Mutating a minibinder against the AP complex sigma subunit

The target is the AP complex subunit sigma from Cunninghamellaceae: MISFVLIVNKTCQTRFAKYYTSKLSEDLPSFEHALGKKCVGRPQHHCLFFHYEGFDIVYRPYASLYVIVGSPADQENEFGVLEWIQLFVESMDIYFDKVTELDFVYQLEKVHMIMEEILPKGILGESNQERILEPLSQLQETPFESRS

The starting minibinder is: SLTMLMRRLFREAQRARSAGDAEGLEDVLRRFQEAVARGELASVDPDHLEEFDEMAPVLIERIKAQQ

Predicted complex (target, then binder):
């Protein structure tokens, strides 16, 4: 089970945060900034993982953003988390037609909708990538399909 | 952009990680490195090649430490 998804920009400002556990720091802004700073400060090699304060962290830089996923230590397959991050960024690009940081600022509700479709209740139990992507394809087509 | 070979190698790595199979993951890493050397993954995003090359050795050591 995933504990949180955090997305920060290059200055470690939070652009998205979703928590699936209540057992985190009482000062979430400080936690988010510190974790973001650690990810942004790592070498330019992508898609690294590390331990951070009892969590297994898998992250990926994406455009001007960093997608950061935390799970309890030794609970999730790091390759599976990485695949989920790839699914998430691809889904965002499909929905927003090449997503930008401004989409997180102005369309955050839609980002939450997509997150709920691809990570319901923080569970990576959905192993069929095609099945996960099918609802997102309908989101892209719904306004266009309803006109024809 | 992943090739069918890269997708297969990644799936095998996932299975080895889930099974706690350090030798299996070492074999996947070796076959990955050989495929890179033969140019068989030249169409794959270099960032994806680099991330696999960095992750696999660390995960091999984690599997061994848990045994």
């Amino acid at each position: 089970m995933i504990s949180f998804v955090l997305i920060v920009n290059k200055t470690c400002q939070t652009r998205f945060a979703k928590y699936y556990t209540s057992k985190l720091s009482e000062d979430l802004p400080s936690f988010e900034h510190a974790l973001g700073k650690k990810c942004v400060g790592r070498p330019q090699h992508h898609c690294l993982f590390f331990h951070y304060e009892g969590f297994d962290i898998v992250y990926r830089p994406y455009a001007s953003l960093y997608v950061i996923v935390g799970s309890p230590a030794d609970q999730e397959n790091e390759f599976g988390v990485l695949e989920w991050i790839q699914l998430f960024v691809e889904s965002m690009d499909i929905y927003f037609d090449k997503v930008t940081e401004l989409d997180f600022v102005y369309q955050l509700e839609k980002v939450h909708m997509i997150m709920e479709e691809i990570l319901p209740k923080g569970i990576l139990g959905e192993s069929n990538q095609e099945r996960i992507l099918e609802p997102l394809s309908q989101l892209q087509e719904t306004p266009f399909e309803s006109r024809s | 952009s992943l090739t069918m070979l890269m997708r297969r190698l990644f799936r095998e790595a996932q299975r080895a990680r889930s099974a706690g199979d350090a030798e299996g993951l070492e074999d996947v890493l070796r076959r990955f490195q050989e495929a890179v050397a033969r140019g068989e993954l030249a169409s794959v995003d270099p960032d994806h090649l680099e991330e696999f090359d960095e992750m696999a050795p660390v995960l091999i050591e984690r599997i061994k430490a848990q045994q």

Every structure and binding outcome here is a computed prediction, and nothing was measured.

1. The starting binder is the first incumbent, or best design so far. In its first helix, A13 touches target F79 and Q14 hydrogen-bonds to target N77 and E83; in its third, E51 forms a salt bridge with target R60. True or false: A13I+Q14T+E51V and the incumbent bind about equally? Prediction: false, the variant binds worse. It has no reliable placement on the target. Lost polar bonds or crowding beside target F79 could be responsible.

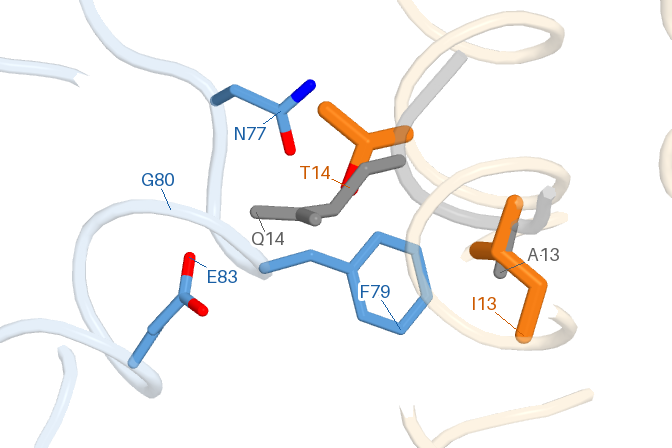
A13I and Q14T overlaid on the incumbent's pose near target N77, F79 and E83, with old side chains gray, new ones orange and target residues blue. The close-ups each come from a single predicted structure, whose polar contacts are dashed; only those that persist from model to model count as bonds in the text.

2. Binder R7 has no steady contact, while M55, in helix 3, nestles among target F49, E78, F79 and L82. With R7F+M55H, would the complex be more or less stable? Prediction: less stable. The binding mode becomes uncertain. A rigid, polar histidine may suit this largely greasy patch less than flexible methionine does, though R7F could contribute.

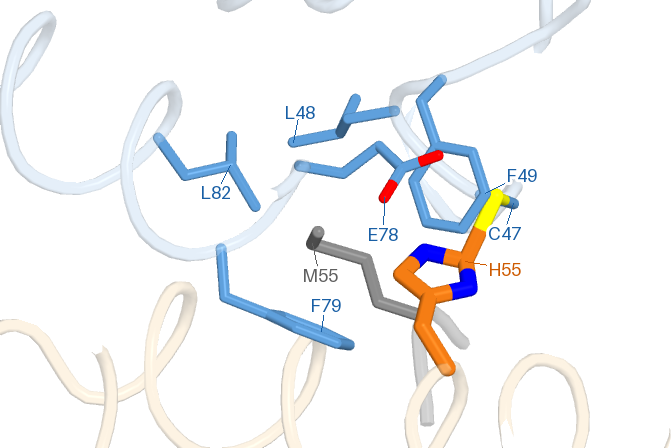
M55H near target F49, E78, F79 and L82.

3. Binder R31, in helix 2, makes no lasting contact, E51 pairs with target R60, and L59 rests against target F49, E78 and F79. Is R31V+E51L+L59Y an upgrade or a downgrade for binding? Prediction: a downgrade. No dependable pose emerges. Leucine cannot replace the salt bridge, and tyrosine may be too bulky at 59.

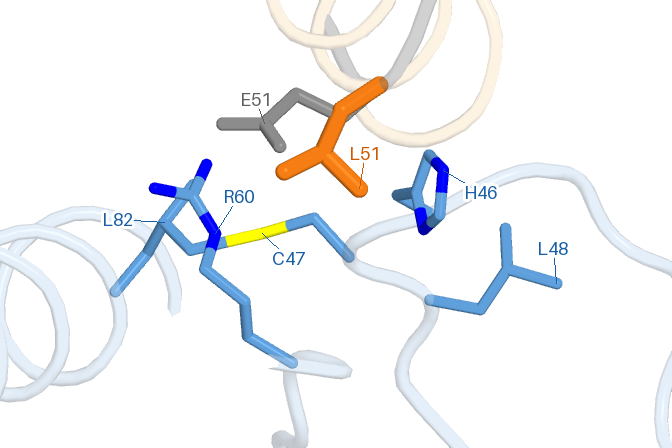
E51L overlaid on the incumbent's pose near target L48, R60 and L82.

4. Binder R11 has no steady partner, L25 in helix 2 touches target F79, and E51 pairs with target R60. Would R11Q+L25D+E51R tighten or loosen the grip? Prediction: loosen it. Where the variant sits is unclear. Arginine at 51 would face a like charge, and aspartate at 25 would put a charge against an aromatic ring; either could be costly.

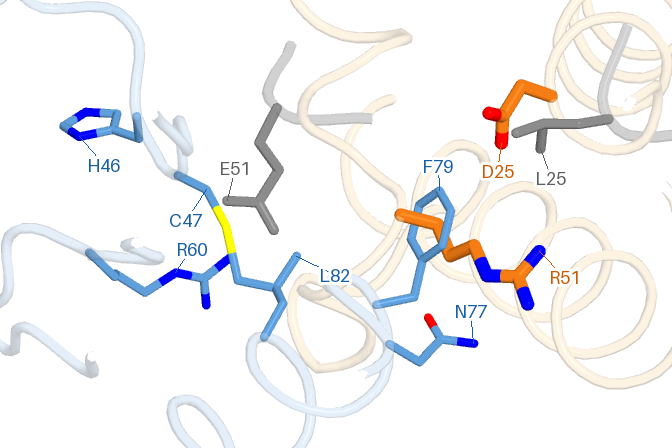
E51R and L25D overlaid on the incumbent's pose near target R60 and F79.

5. Binder V28 lies off the interface, while H48 and E51 in helix 3 both bond to target R60. Suppose you might order V28T+H48F+E51D: does it bind better or worse than the incumbent? Prediction: better, and it becomes the incumbent. T28 stays clear, F48 lies against target L82, E83 and Q86, and D51 keeps the salt bridge while touching target L48 and L82. Binder S1 and L2 gain contacts with target E90 and Q86, respectively, though bonds to target D56 and D74 disappear. Fuller coverage of the target helix with the charge pair intact probably helps, but no mutation is tested alone.

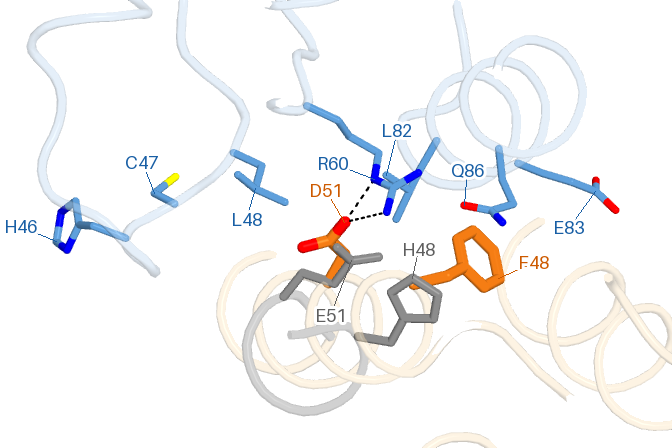
H48F and E51D near target L48, R60, L82, E83 and Q86.

6. In the new incumbent, F10 of helix 1 touches target F79, L82 and E83, A13 touches target F79, and loop residue D45 pairs with target R60. Would F10N+A13T+D45M help or hurt the interaction? Prediction: hurt it badly. No trustworthy pose is found. Adding polar groups beside target F79 while removing a salt bridge may explain the drop.

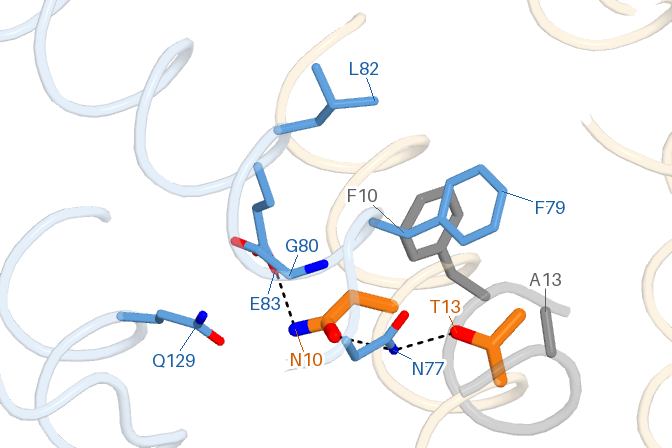
F10N and A13T near target F79, L82 and E83.

7. Along binder helix 3, D51 pairs with target R60, F52 touches target F79, and E54 touches target H45. True or false: D51N+F52R+E54R binds about as well as the incumbent? Prediction: false, it binds far worse. Its position is unresolved. The helix becomes much more positive near target R60 and loses an aromatic contact, both plausible penalties.

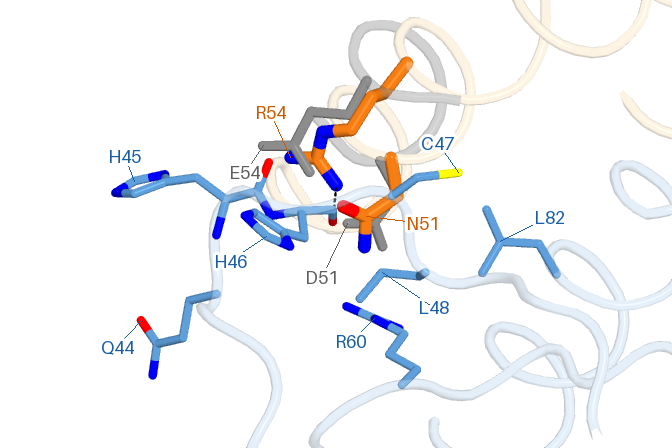
D51N and E54R near target H45, L48 and R60.

8. Binder F10, L25 and M55 all meet target F79, and M55 also reaches target F49, E78 and L82. Would F10Y+L25K+M55W make the complex more or less stable? Prediction: much less stable. The binder adopts a different pose: Y10 hydrogen-bonds to target N77, K25 forms salt bridges with target D56, D74 and E78, and W55 has no steady contact. These new bonds apparently cannot make up for the disrupted hydrophobic cluster.

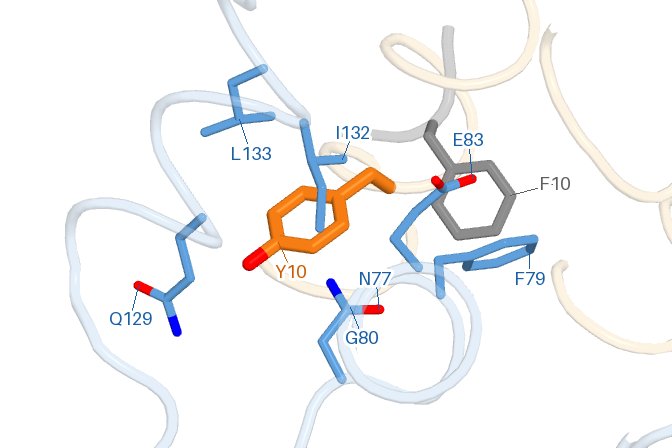
F10Y near target N77, F79, G80 and E83.

9. Binder D27 has no regular partner, L59 touches target F49, E78 and F79, and R62 touches target F49 and pairs with target E78. Is D27E+L59A+R62K an upgrade or a downgrade? Prediction: a downgrade. E27 stays away, A59 reaches only target F79, and K62 merely grazes the surface. Thinner packing around target F49 is a likely cause.

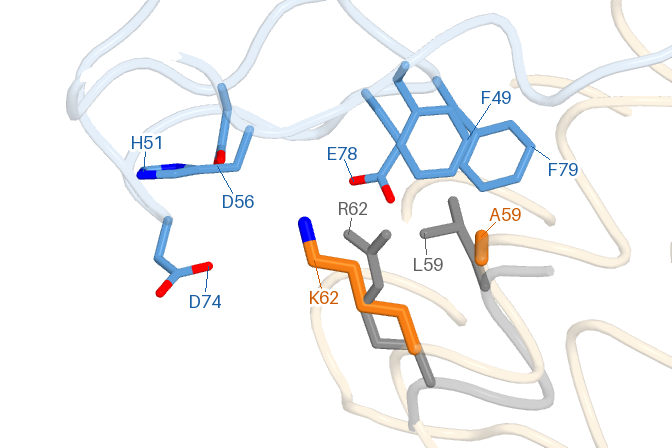
L59A and R62K near target F49, E78 and F79.

10. Binder F10 and L59 both contact target F79, from helices 1 and 3 respectively. Would F10H+L59H tighten or loosen the grip? Prediction: loosen it greatly. The variant has no convincing placement. Histidines would bring polar nitrogens to a ring that probably prefers hydrocarbon neighbors.

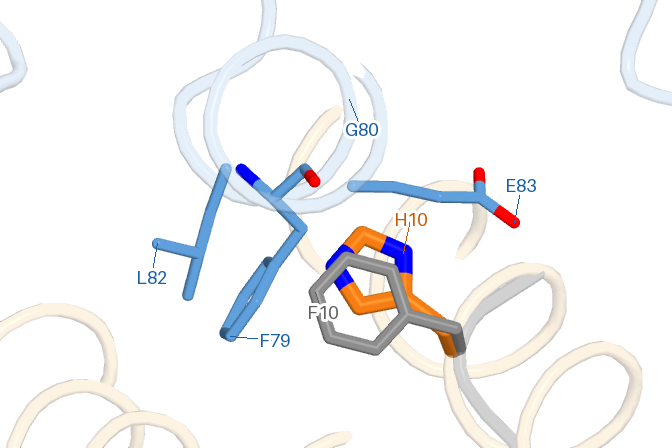
F10H overlaid on the incumbent's pose near target F79, L82 and E83.

11. Binder F10 touches target F79, L82 and E83, Q14 hydrogen-bonds to target N77 and E83, and D51 pairs with target R60. If you ordered F10L+Q14L+D51W, should you expect better or worse binding? Prediction: far worse. The pose cannot be pinned down. Leucine at 14 and tryptophan at 51 cannot reproduce the old side chains' polar bonds, which may matter more than the added hydrophobic surface.

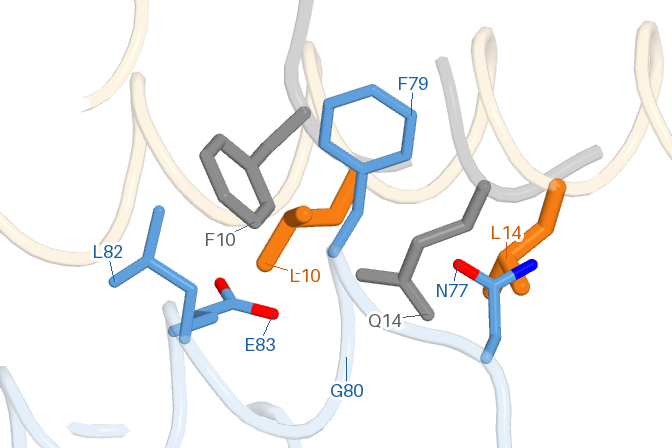
F10L and Q14L overlaid on the incumbent's pose near target N77, F79 and E83.

12. Binder F10 and L25 each rest against target F79. Would F10W+L25I help or hurt the interaction? Prediction: hurt it severely. No reliable binding mode appears. Both replacements are hydrophobic, so shape may be the issue: tryptophan is larger, and isoleucine branches nearer the backbone.

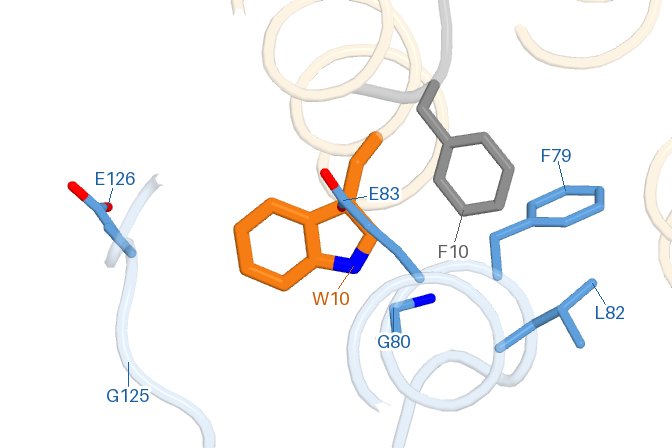
F10W near target F79, G80, L82 and E83.

13. In binder helix 1, L9 has no steady target contact, and F10 touches target F79, L82 and E83. True or false: L9F+F10L and the incumbent bind about equally? Prediction: false, the variant binds far better and becomes the incumbent. F9 stays off the target, L10 touches only target E83, and binder R62 loses its salt bridge to target E78. The contacts do not explain the gain; the two mutations may let the helices settle more comfortably. Since F10L also appeared in design 11, that drop probably came from its companions, unless leucine needs F9 beside it.

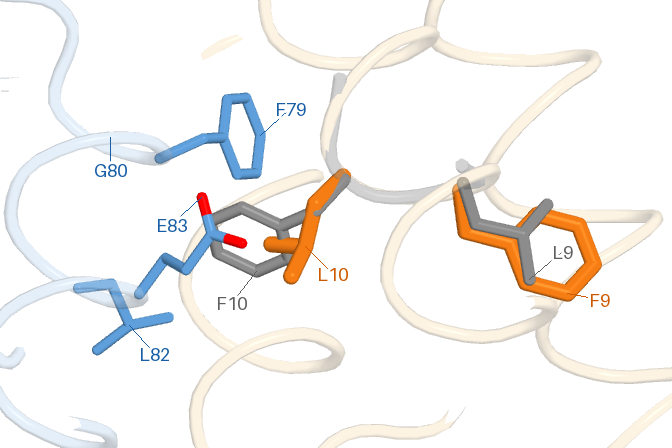
L9F and F10L near target F79, L82 and E83.

14. Binder L2, near the amino terminus, touches target E83 and Q86; F48 meets those along with target R60 and L82; F52 touches target F79. With L2I+F48Y+F52E, would the complex be more or less stable? Prediction: much less stable. The docking becomes uncertain. As in design 7, a charge replaces F52 beside target F79, making that a suspect, although tyrosine's hydroxyl could also crowd position 48.

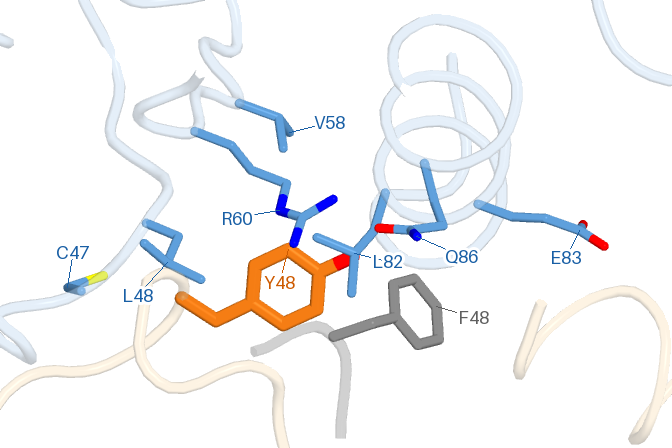
F48Y overlaid on the incumbent's pose near target R60, L82, E83 and Q86.

15. Binder D45 now hydrogen-bonds to target Q86, E54 touches target H45, and A56 touches target F79. Is D45S+E54Y+A56I an upgrade or a downgrade? Prediction: a downgrade. S45 only brushes target Q86, while Y54 and I56 keep the old partners. Binder F48 loses touch with target E83, and D51 with target L82. The lost hydrogen bond or extra bulk may shift helix 3.

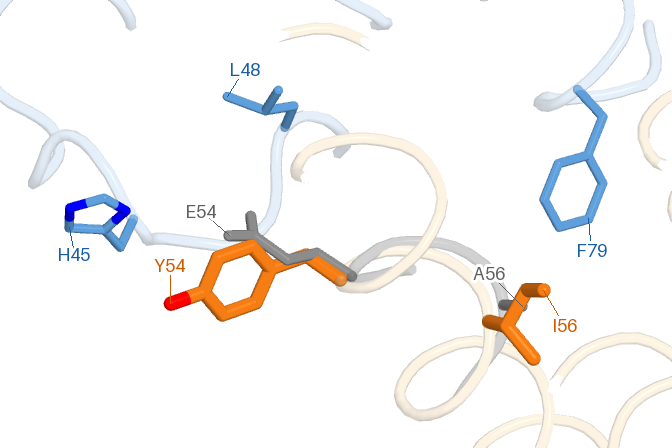
E54Y and A56I near target H45, L48 and F79.

16. In binder helix 3, E54 touches target H45 and K64 has no lasting contact. Would E54A+K64R tighten or loosen the grip? Prediction: neither, likely, so the incumbent stays. Both A54 and R64 lack steady target contacts, suggesting that the touch on this target loop contributes little.

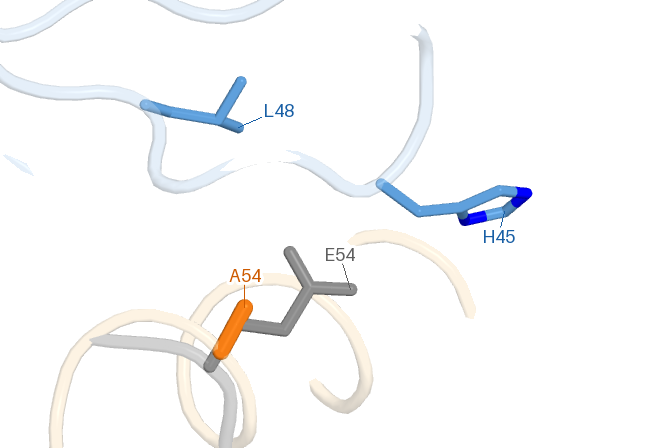
E54A near target H45 and L48.

17. Binder A13 touches target F79, while D51 pairs with target R60 and touches target L48 and L82. Before you order A13G+D51E, would you expect it to bind better or worse? Prediction: worse. G13 hardly reaches target F79, and E51 keeps the salt bridge but loses target L82. Binder D45 also loses its bond to target Q86. Glycine may weaken the helix and its packing, or the longer acid may fit less snugly.

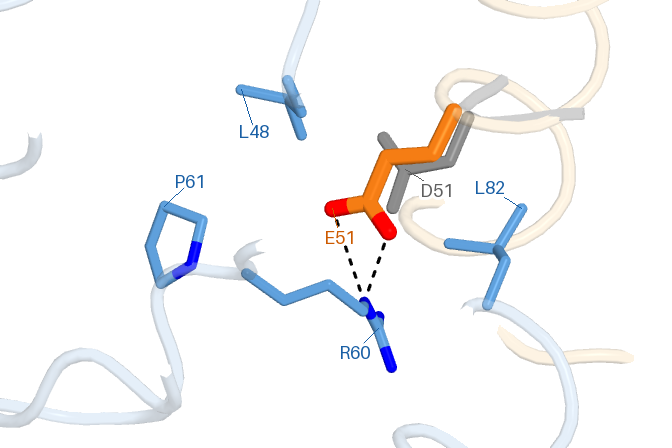
D51E near target L48, R60 and L82.

18. Binder L10 touches target E83, while P57 and K64 in helix 3 have no steady contacts. Would L10I+P57K+K64R help or hurt the interaction? Prediction: help, and this becomes the incumbent. I10 still touches target E83, and K57 and R64 stay off the interface, so the contacts offer no explanation. Removing a proline may steady helix 3, or isoleucine may fit better. K64R seems a less likely cause, given design 16.

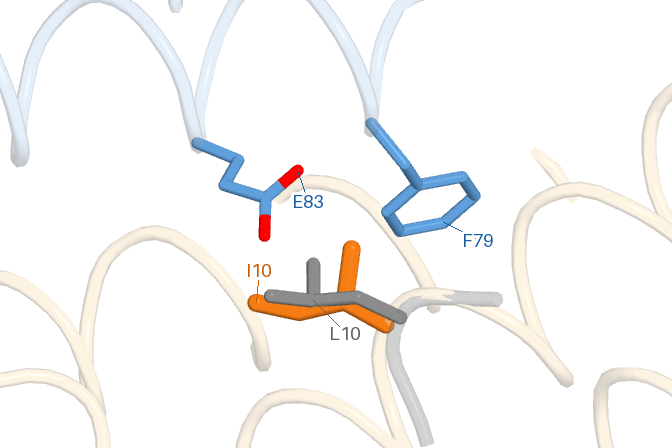
L10I near target F79 and E83.

Design 18 is the best overall, with a confidently modelled interface and far better predicted binding than the start. It carries L9F, F10I, V28T, H48F, E51D, P57K and K64R: SLTMLMRRFIREAQRARSAGDAEGLEDTLRRFQEAVARGELASVDPDFLEDFDEMAKVLIERIRAQQ

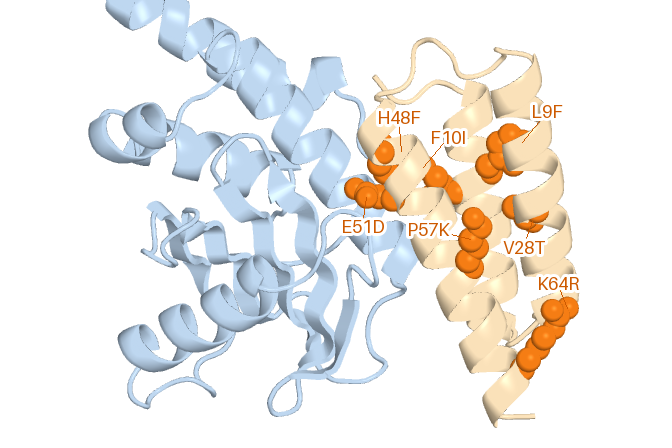
The final complex, with the target pale blue, the binder pale orange and side chains that differ from the start shown as orange spheres.

The predictions favor a nonpolar cradle for target F79, built from binder A13, L25, F52, M55, A56 and L59, with M55, V58 and L59 also covering target F49. They favor phenylalanine at binder position 48 against target L82, E83 and Q86, and a short acid at 51 facing target R60. At binder position 10, a medium aliphatic side chain fares best, in the company of F9.

Polar binder residues line the rim: Q14 and S18 hydrogen-bond to target N77, D45 to target Q86, and R17 and R11 form salt bridges with target E78 and E83, respectively. Binder E54 appears dispensable.

The predictions disfavor charged, polar or oversized residues around target F79, trimming binder A13 or L59, removing the acid at 51, and probably proline within helix 3. Every design combines mutations, so these preferences for individual positions remain inferences.